The target was an IrrE N-terminal-like domain-containing protein from Erysipelotrichaceae.

Target sequence: MRIPNKVIINAVPYKVNVRCDLRMGPDYASEIFEADQEINIRDYSGKDTMKVSFLHECIHGMLYSLGYVKHDEKMIDGLAHQLYAFIKDNPEIFKGETKK

Starting minibinder sequence: MSKEVKKTIDKFYNLFAPQVPNTDDDEQLLSLAGTVMKTLLKKSGFSKKEQKEISDEVIKRLKKKLKAKN

Predicted structure:
């Protein structure tokens, strides 16, 4: 799995930036700004952590697109890790796939 | 129902089922599961009929697990 420079979440394109300086500061591994259609991933995290962080933000984008104002952070954290493992373990399901 | 469809149902169920004790909003989990499966299955080799079979069965199993949790 590779982190793309663009992801489409329920027909809405998000720009994906891998960068050293997040808008929310150094205490965050990633961030999403849904109204701006922007996802930023911290470039000095571990490579697997960056990929899990990307999926974490994609899940926030999905919930936003479904109209949820309140996002269940505990569920999102667990699912992001499980989804990363699922994608790595099942490449045959996603042959020729770009990131979601 | 093909062997590959059954196998994929099990894989998706096992992806979402661990989140059942972690969620306070059952509808949010179910809606999210539907959206994730739609996104991933769209890029699969499964037919639209097979995609619907997989999604419907996984949601059915998740609803049952949510109803049974305490």
């Amino acid at each position: 799995m590779r982190i793309p420079n663009k992801v489409i979440i329920n027909a809405v394109p998000y720009k994906v930036n891998v960068r050293c300086d997040l808008r929310m500061g150094p205490d965050y591994a990633s961030e999403i700004f849904e109204a701006d259609q922007e996802i930023n991933i911290r470039d000095y995290s571990g490579k697997d952590t960056m990929k899990v962080s990307f999926l974490h933000e994609c899940i926030h984008g999905m919930l936003y697109s479904l109209g949820y104002v309140k996002h269940d952070e505990k569920m999102i954290d667990g699912l992001a890790h499980q989804l990363y493992a699922f994608i790595k373990d099942n490449p045959e399901i996603f042959k020729g796939e770009t990131k979601k | 129902m093909s062997k590959e469809v059954k196998k994929t149902i099990d894989k998706f169920y096992n992806l979402f089922a661990p989140q059942v004790p972690n969620t306070d909003d059952d509808e949010q989990l179910l809606s999210l599961a539907g959206t994730v499966m739609k996104t991933l299955l769209k890029k699969s080799g499964f037919s639209k009929k097979e995609q619907k079979e997989i999604s419907d069965e996984v949601i059915k199993r998740l609803k049952k697990k949510l109803k049974a949790k305490n």

All the structures and binding outcomes described here were computational predictions, and none was measured.

In step 1, the Q19E+L29E variant was predicted to be a far worse binder than the starting design, which served as the baseline. Q19, in the binder's first helix, had rested against target G78 and L79, and L29, in its second helix, against target M75. Both glutamates only grazed these residues, and binder D24 and E27 lost backbone hydrogen bonds to target D72 and Y68. Charged groups are costly to bury, so this greasy surface probably suited them poorly, though either substitution could have been responsible.

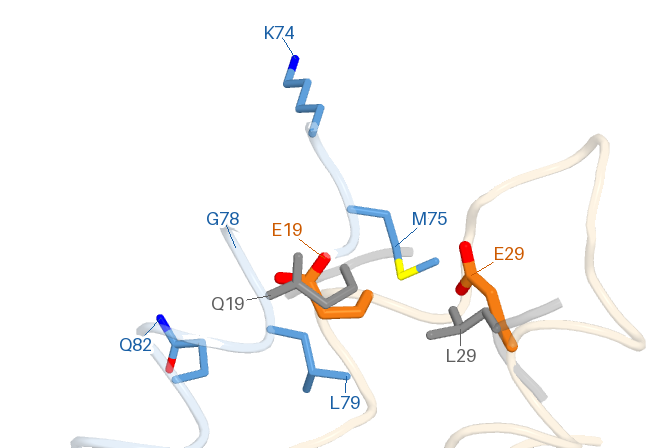
Q19E+L29E near target M75, G78 and L79, with old side chains in gray, new ones in orange and target residues in blue. Each close-up shows one of several predicted models, with close polar atoms joined by dashes; the discussion ignores those that don't recur across predictions.

In step 2, N22G+K43A was predicted to be detrimental to binding. N22, at the end of the binder's first helix, had leaned on target K74, a contact that glycine could not keep. Binder K43, in the second helix, had only brushed the target's C-terminal stretch, and alanine did much the same. The lost contact and glycine's flexibility made N22G the likelier cause.

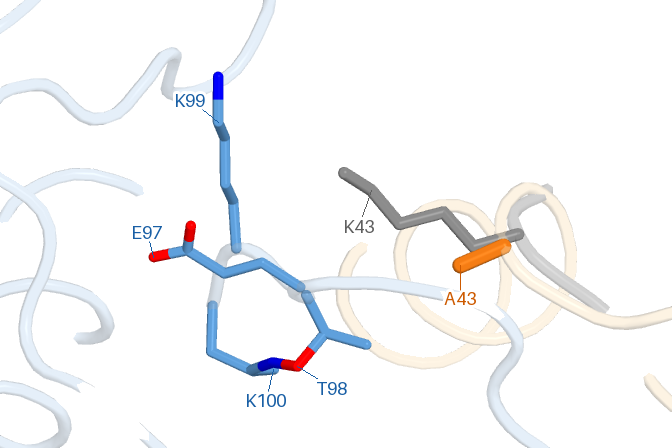
K43A beside target E97, T98, K99 and K100.

In step 3, the Q28T+L29Q variant performed far worse than the baseline in the predictions. Q28, in the binder's second helix, had lain against target L63, Y68 and M75 while hydrogen bonding to the backbone of K70 and D72. The shorter threonine kept only Y68, and glutamine at binder position 29 scarcely reached M75. Nearby hydrogen bonds to target D72 and Y68 also disappeared. Together, the substitutions seemed to remove both reach and nonpolar surface.

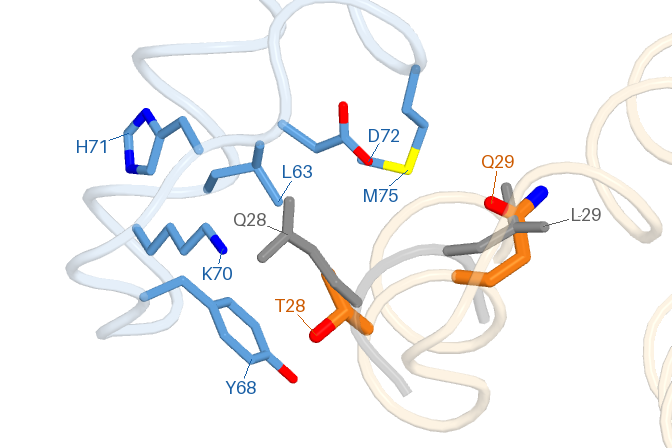
Q28T+L29Q among target L63, Y68, K70, D72 and M75.

Step 4 changed the binder by K11M+L29R, and a large predicted impairment followed. K11, in the binder's first helix, had touched target F86, hydrogen bonded to N90 and formed a salt bridge with E92. Methionine, lacking the charged tip, retained only F86. Arginine at position 29 became another polar replacement to lose hold of target M75, but the damage could not be divided between the two sites.

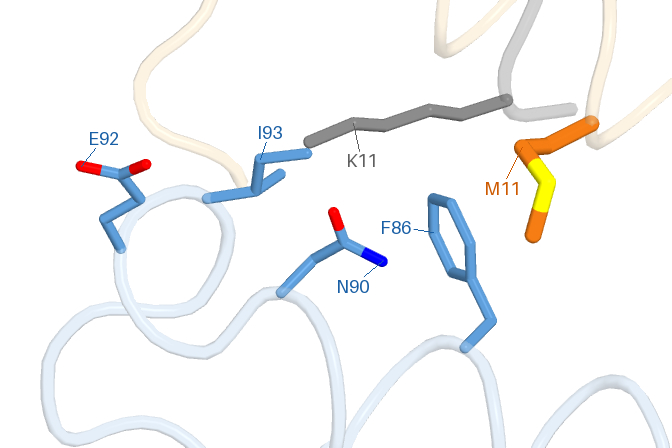
K11M beside target F86, N90, E92 and I93.

With L15K+F16S in step 5, the binder was expected to bind far less tightly. L15 had nestled among target L79, Q82, L83 and F86, with its neighbor in the first helix, F16, also touching L79. The variant could not be placed reliably on the target, so its contacts were unknown. Exchanging these hydrophobic side chains for a charge and a small hydroxyl plausibly dismantled a central part of the interface.

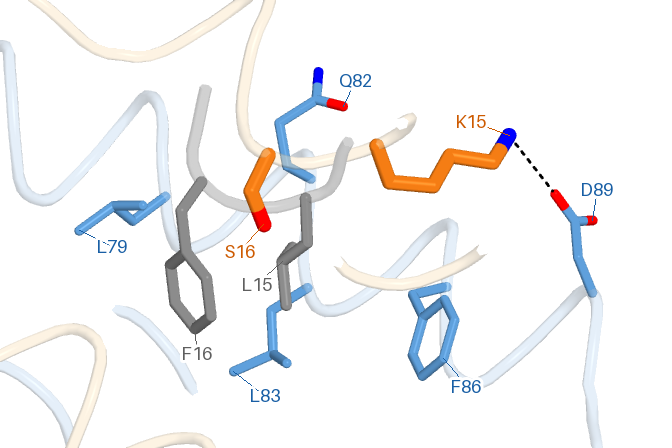
L15K+F16S with target L79, Q82, L83 and F86.

In step 6, the K43G variant was predicted to be about as good a binder as the baseline, which was retained. Both lysine and glycine made only glancing contact around target I93, K95 and E97. Since this side chain appeared dispensable, the result strengthened the suspicion that N22G had caused the loss in step 2.

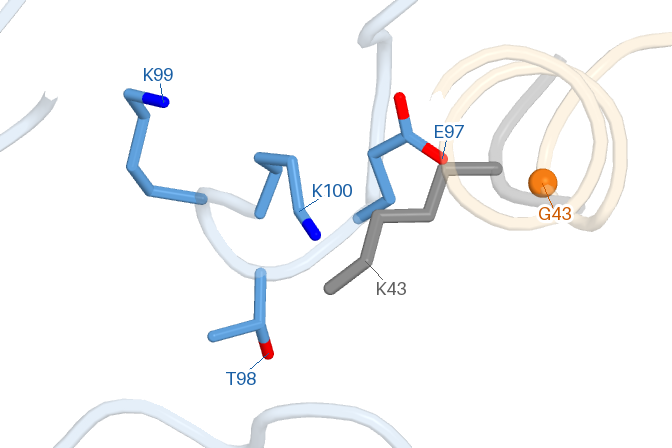
K43G near target E97, T98, K99 and K100.

In step 7, D25N+L32I was computed to be neutral for binding and was not adopted. Binder position 25, in the loop between the first two helices, remained peripheral. L32, in the second helix, had sat among target I59, M62, L63 and L79. Isoleucine kept these contacts and added M75, while binder Q28 lost M75 and E27 lost its hydrogen bond to Y68. The hydrophobic patch apparently accepted either isomer.

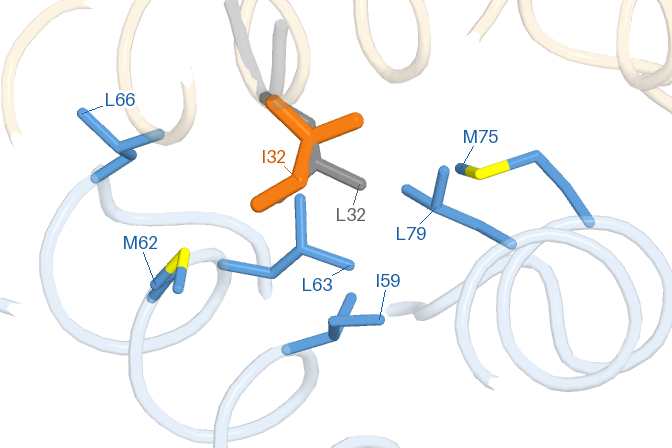
L32I among target I59, M62, L63, M75 and L79.

In step 8, the Q28F+T35W variant was predicted to perform far worse than the baseline. No trustworthy binding arrangement emerged, leaving nothing to compare with Q28's hydrogen bonds or with the contact between T35, farther along the binder's second helix, and target M62. One or both rigid rings may have been too bulky to fit.

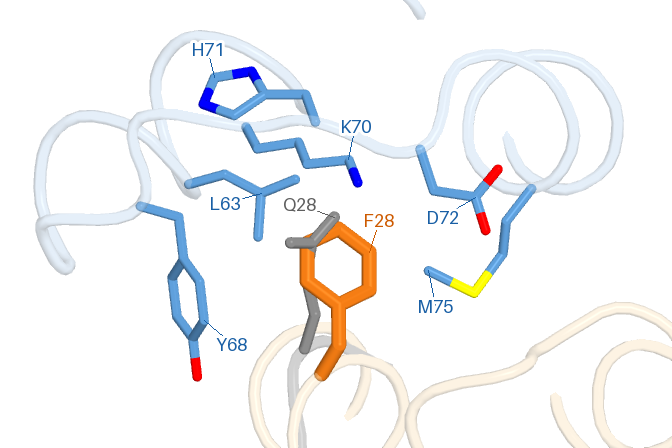
Q28F with target L63, Y68, K70, D72 and M75.

Step 9 introduced L32V+V36T, with no net effect on predicted binding, and the baseline stood. Valine at binder position 32 still reached target I59, L63 and L79 but gave up M62. One helical turn along, V36 had also rested on M62, which the more polar threonine only skimmed. Close packing against this methionine therefore seemed to matter relatively little.

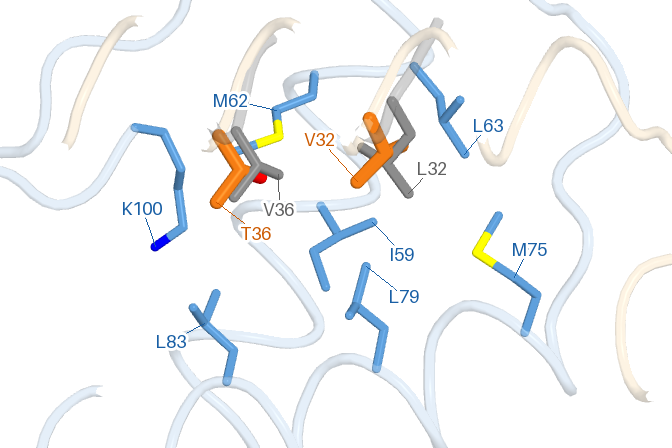
L32V+V36T near target I59, M62, L63, L79 and L83.

With G45S in step 10, the binder was expected to bind about as tightly as the baseline, so glycine stayed. G45, in the loop after the binder's second helix, had no persistent target contact, and serine merely brushed target K95. A small polar group at this edge presumably buried too little surface to matter.

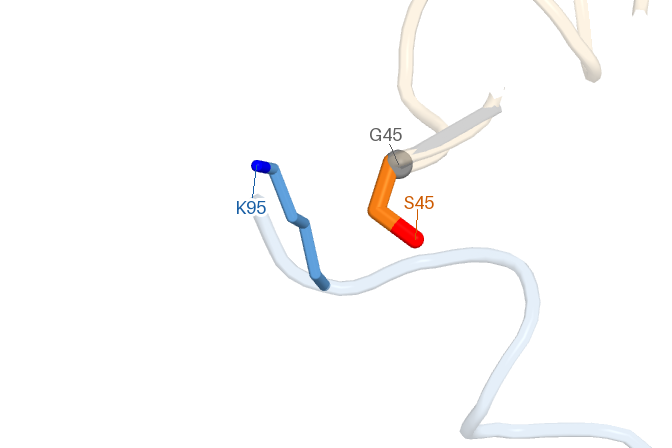
G45S beside target K95.

In step 11, the L29Y variant was predicted to be a better binder and became the new baseline. Tyrosine kept leucine's contact with target M75, while binder L32 gained M75 and T39 gained M62. Aromatic rings pair well with methionine, and the broad ring may have covered it better than leucine or the earlier polar replacements. Binder T23, D24 and E27 lost their hydrogen bonds to target D72 and Y68, suggesting that similar losses did not alone explain steps 1 and 3.

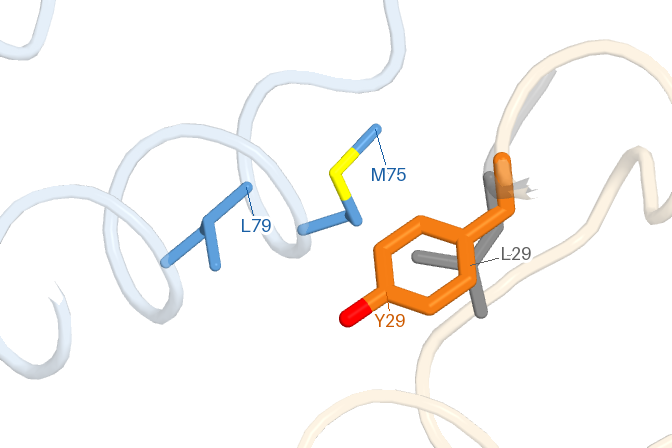
L29Y beside target M75 and L79.

In step 12, K11R+Q19R was predicted to be detrimental. Arginine at binder position 11 preserved the contacts with target F86 and N90, including the hydrogen bond, but lost the salt bridge to E92. Arginine at position 19 still lay against target G78 and L79. The missing salt bridge, also absent with K11M, was a plausible cause, although a new charge beside L79 could have contributed.

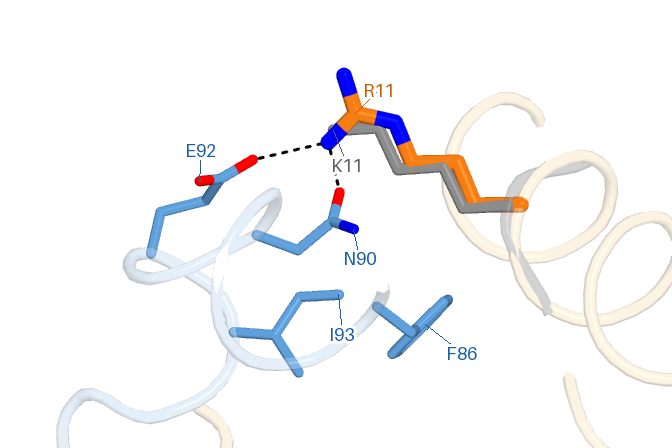
K11R beside target F86, N90, E92 and I93.

In step 13, the D25N+T35N variant performed on par with the baseline in the predictions and was set aside. Binder position 25 lost its faint contact with target Y68. At position 35, asparagine exchanged threonine's contact with target M62 for one with L66, and its amide hydrogen bonded to target N10. The new bond may simply have offset what was given up.

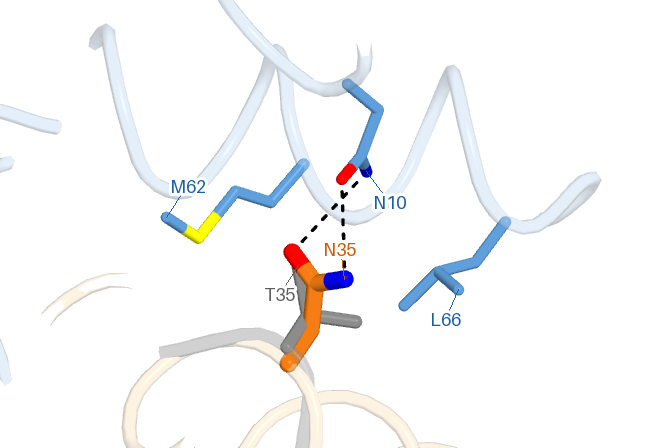
T35N among target N10, M62 and L66.

Step 14 altered the binder's first helix by L15F+P18H, and predicted binding was greatly impaired. Phenylalanine touched the same target residues as leucine had: L79, Q82, L83 and F86. Histidine lost proline's light touch on Q82, and binder Q19 came away from target G78 and L79. The larger ring at 15 or the loss of proline may have shifted the helix, but the contacts did not fully explain so large a drop.

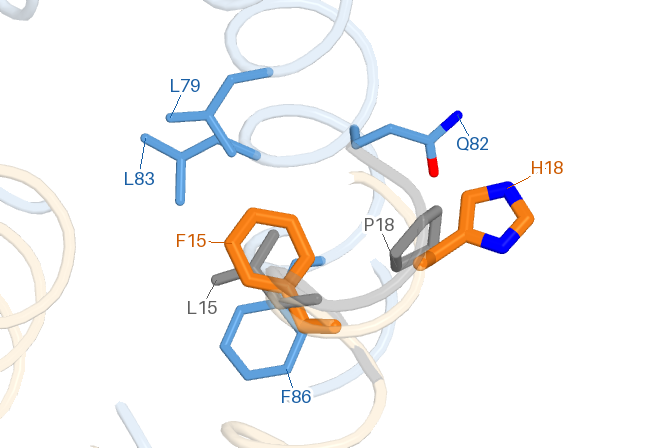
L15F+P18H near target L79, Q82, L83 and F86.

With K43R in step 15, the binder was expected to bind about as tightly as before, and the baseline was unchanged. In this baseline, binder K43 lay against target E97 and K100, whereas arginine only skirted the stretch from I93 to K100. As with glycine, the side chain's identity seemed unimportant here.

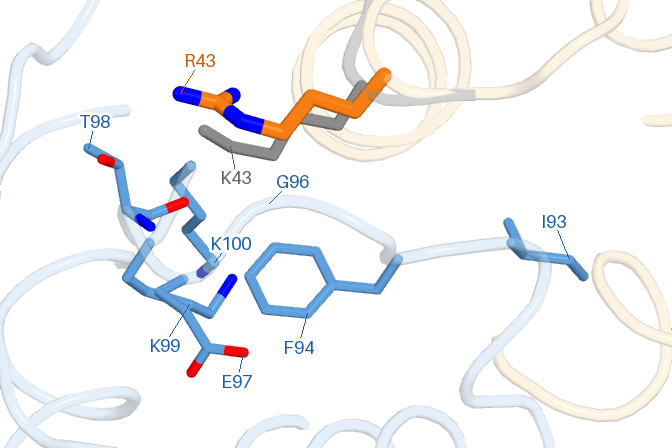
K43R near target I93, F94, E97 and K100.

In step 16, the Q28M+T35N variant was predicted to be a better binder, and both substitutions were carried forward. Methionine gave up glutamine's hydrogen bond to the backbone of target K70, kept L63 and Y68, and added M75. N35 again bonded to target N10. Elsewhere, binder N22 gained M75 and S31 lost its hydrogen bond to Y68. T35N had been part of a neutral pair in step 13, which pointed to Q28M without isolating it. Longer than threonine and more pliable than phenylalanine, methionine plausibly fitted this nonpolar site well.

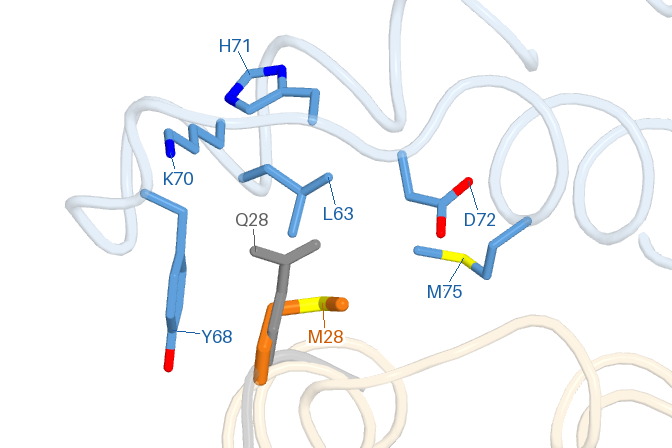
Q28M among target L63, Y68, K70 and M75.

In step 17, L40Q was computed to be detrimental to binding. Binder L40, late in the second helix, had rested against target F94. Glutamine still reached that ring, though binder T39 lost contact with target K100. A polar amide was probably a poorer partner for phenylalanine than leucine had been, even with the contact preserved.

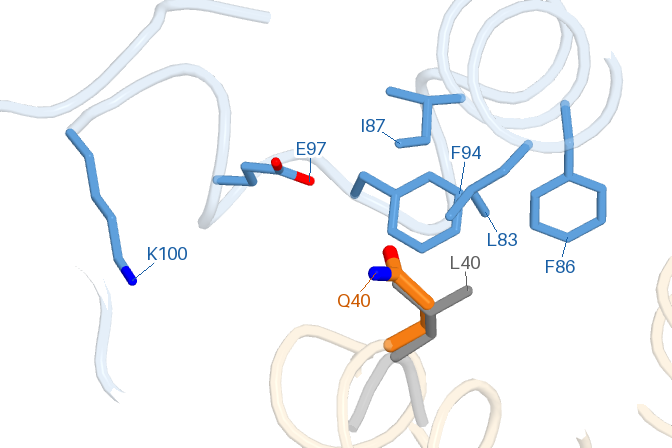
L40Q near target L83, F86, I87 and F94.

In step 18, the F12Y+S44A variant was predicted to perform worse than the baseline. Tyrosine at position 12, in the binder's first helix, kept phenylalanine's contact with target F86. In the loop after the second helix, alanine at 44 settled against target I93, which serine had only grazed. Binder N35 gained target M62, but L15 lost L79. The added hydroxyl at 12 may have disturbed the hydrophobic packing, although the pair left this uncertain.

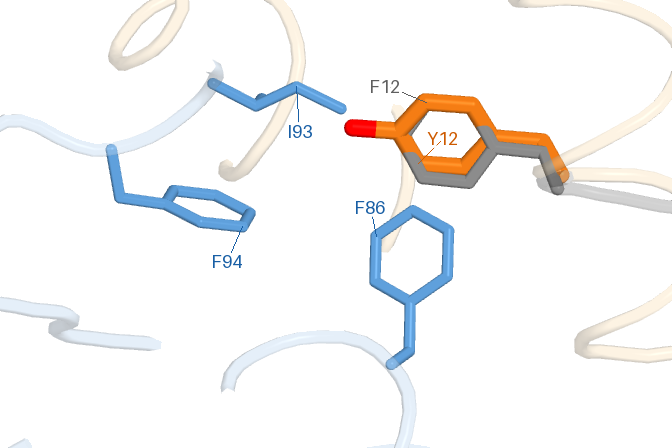
F12Y beside target F86, I93 and F94.

Step 19 changed the binder by I9A+S44T, and predicted binding was enhanced, so both substitutions were kept. Position 9, in the binder's first helix, had no lasting target contact as either isoleucine or alanine. Threonine at 44 sat against target I93, its extra methyl group offering more nonpolar surface than serine. That might explain the gain, but alanine had also reached I93 in a weaker variant, and an indirect effect of I9A remained possible.

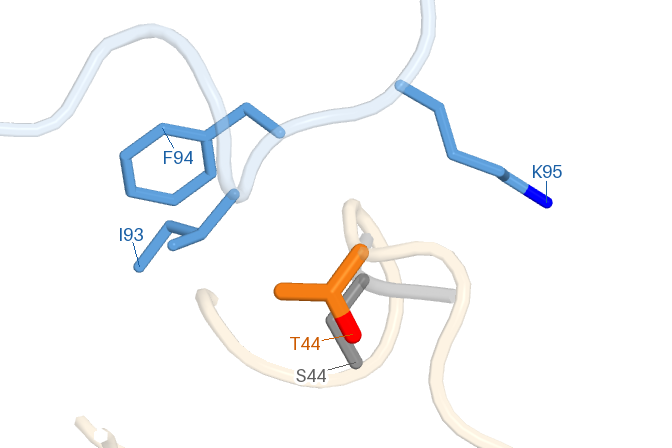
S44T beside target I93, F94 and K95.

This last variant was the best overall, carrying I9A+Q28M+L29Y+T35N+S44T. It had a confidently modelled interface and was predicted to bind far better than the starting design.

Final sequence: MSKEVKKTADKFYNLFAPQVPNTDDDEMYLSLAGNVMKTLLKKTGFSKKEQKEISDEVIKRLKKKLKAKN

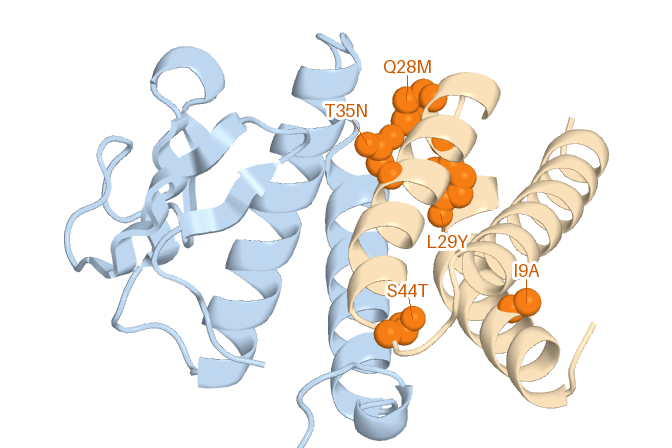
The final complex, with the target in pale blue, the binder in pale orange and side chains that differ from the start as orange spheres.

Taken together, the predictions favored broad hydrophobic coverage of the target's helices. On the binder's first helix, that meant F12 against target F86, L15 among L79, Q82, L83 and F86, and F16 against L79. On the second, it meant flexible methionine at 28 against target L63, Y68 and M75, tyrosine at 29 against M75, an aliphatic residue at 32 among I59, L63 and L79, and leucine at 40 against F94. The single substitutions at 29 and 40 gave the clearest evidence.

Around this core, the predictions favored keeping binder K11 for target N90 and E92, Q19 for G78 and L79, and N22 for K74. Asparagine at 35, bonded to target N10, and threonine at 44, against I93, accompanied gains without being tested alone. Binder positions 25, 36, 43 and 45 tolerated the changes tried in the neutral steps.

The predictions disfavored glutamine at binder position 40 and, on the evidence of paired substitutions, charged or amide side chains at 29, charges at 19, polar replacements at 15 and 16, and glycine at 22. Variants with threonine at 28, an added hydroxyl at 12, or new aromatic bulk at 15, 28 or 35 also fared worse. Well-fitted nonpolar contacts appeared to count for more than preserving the hydrogen bonds to the target's Y68 to D72 loop.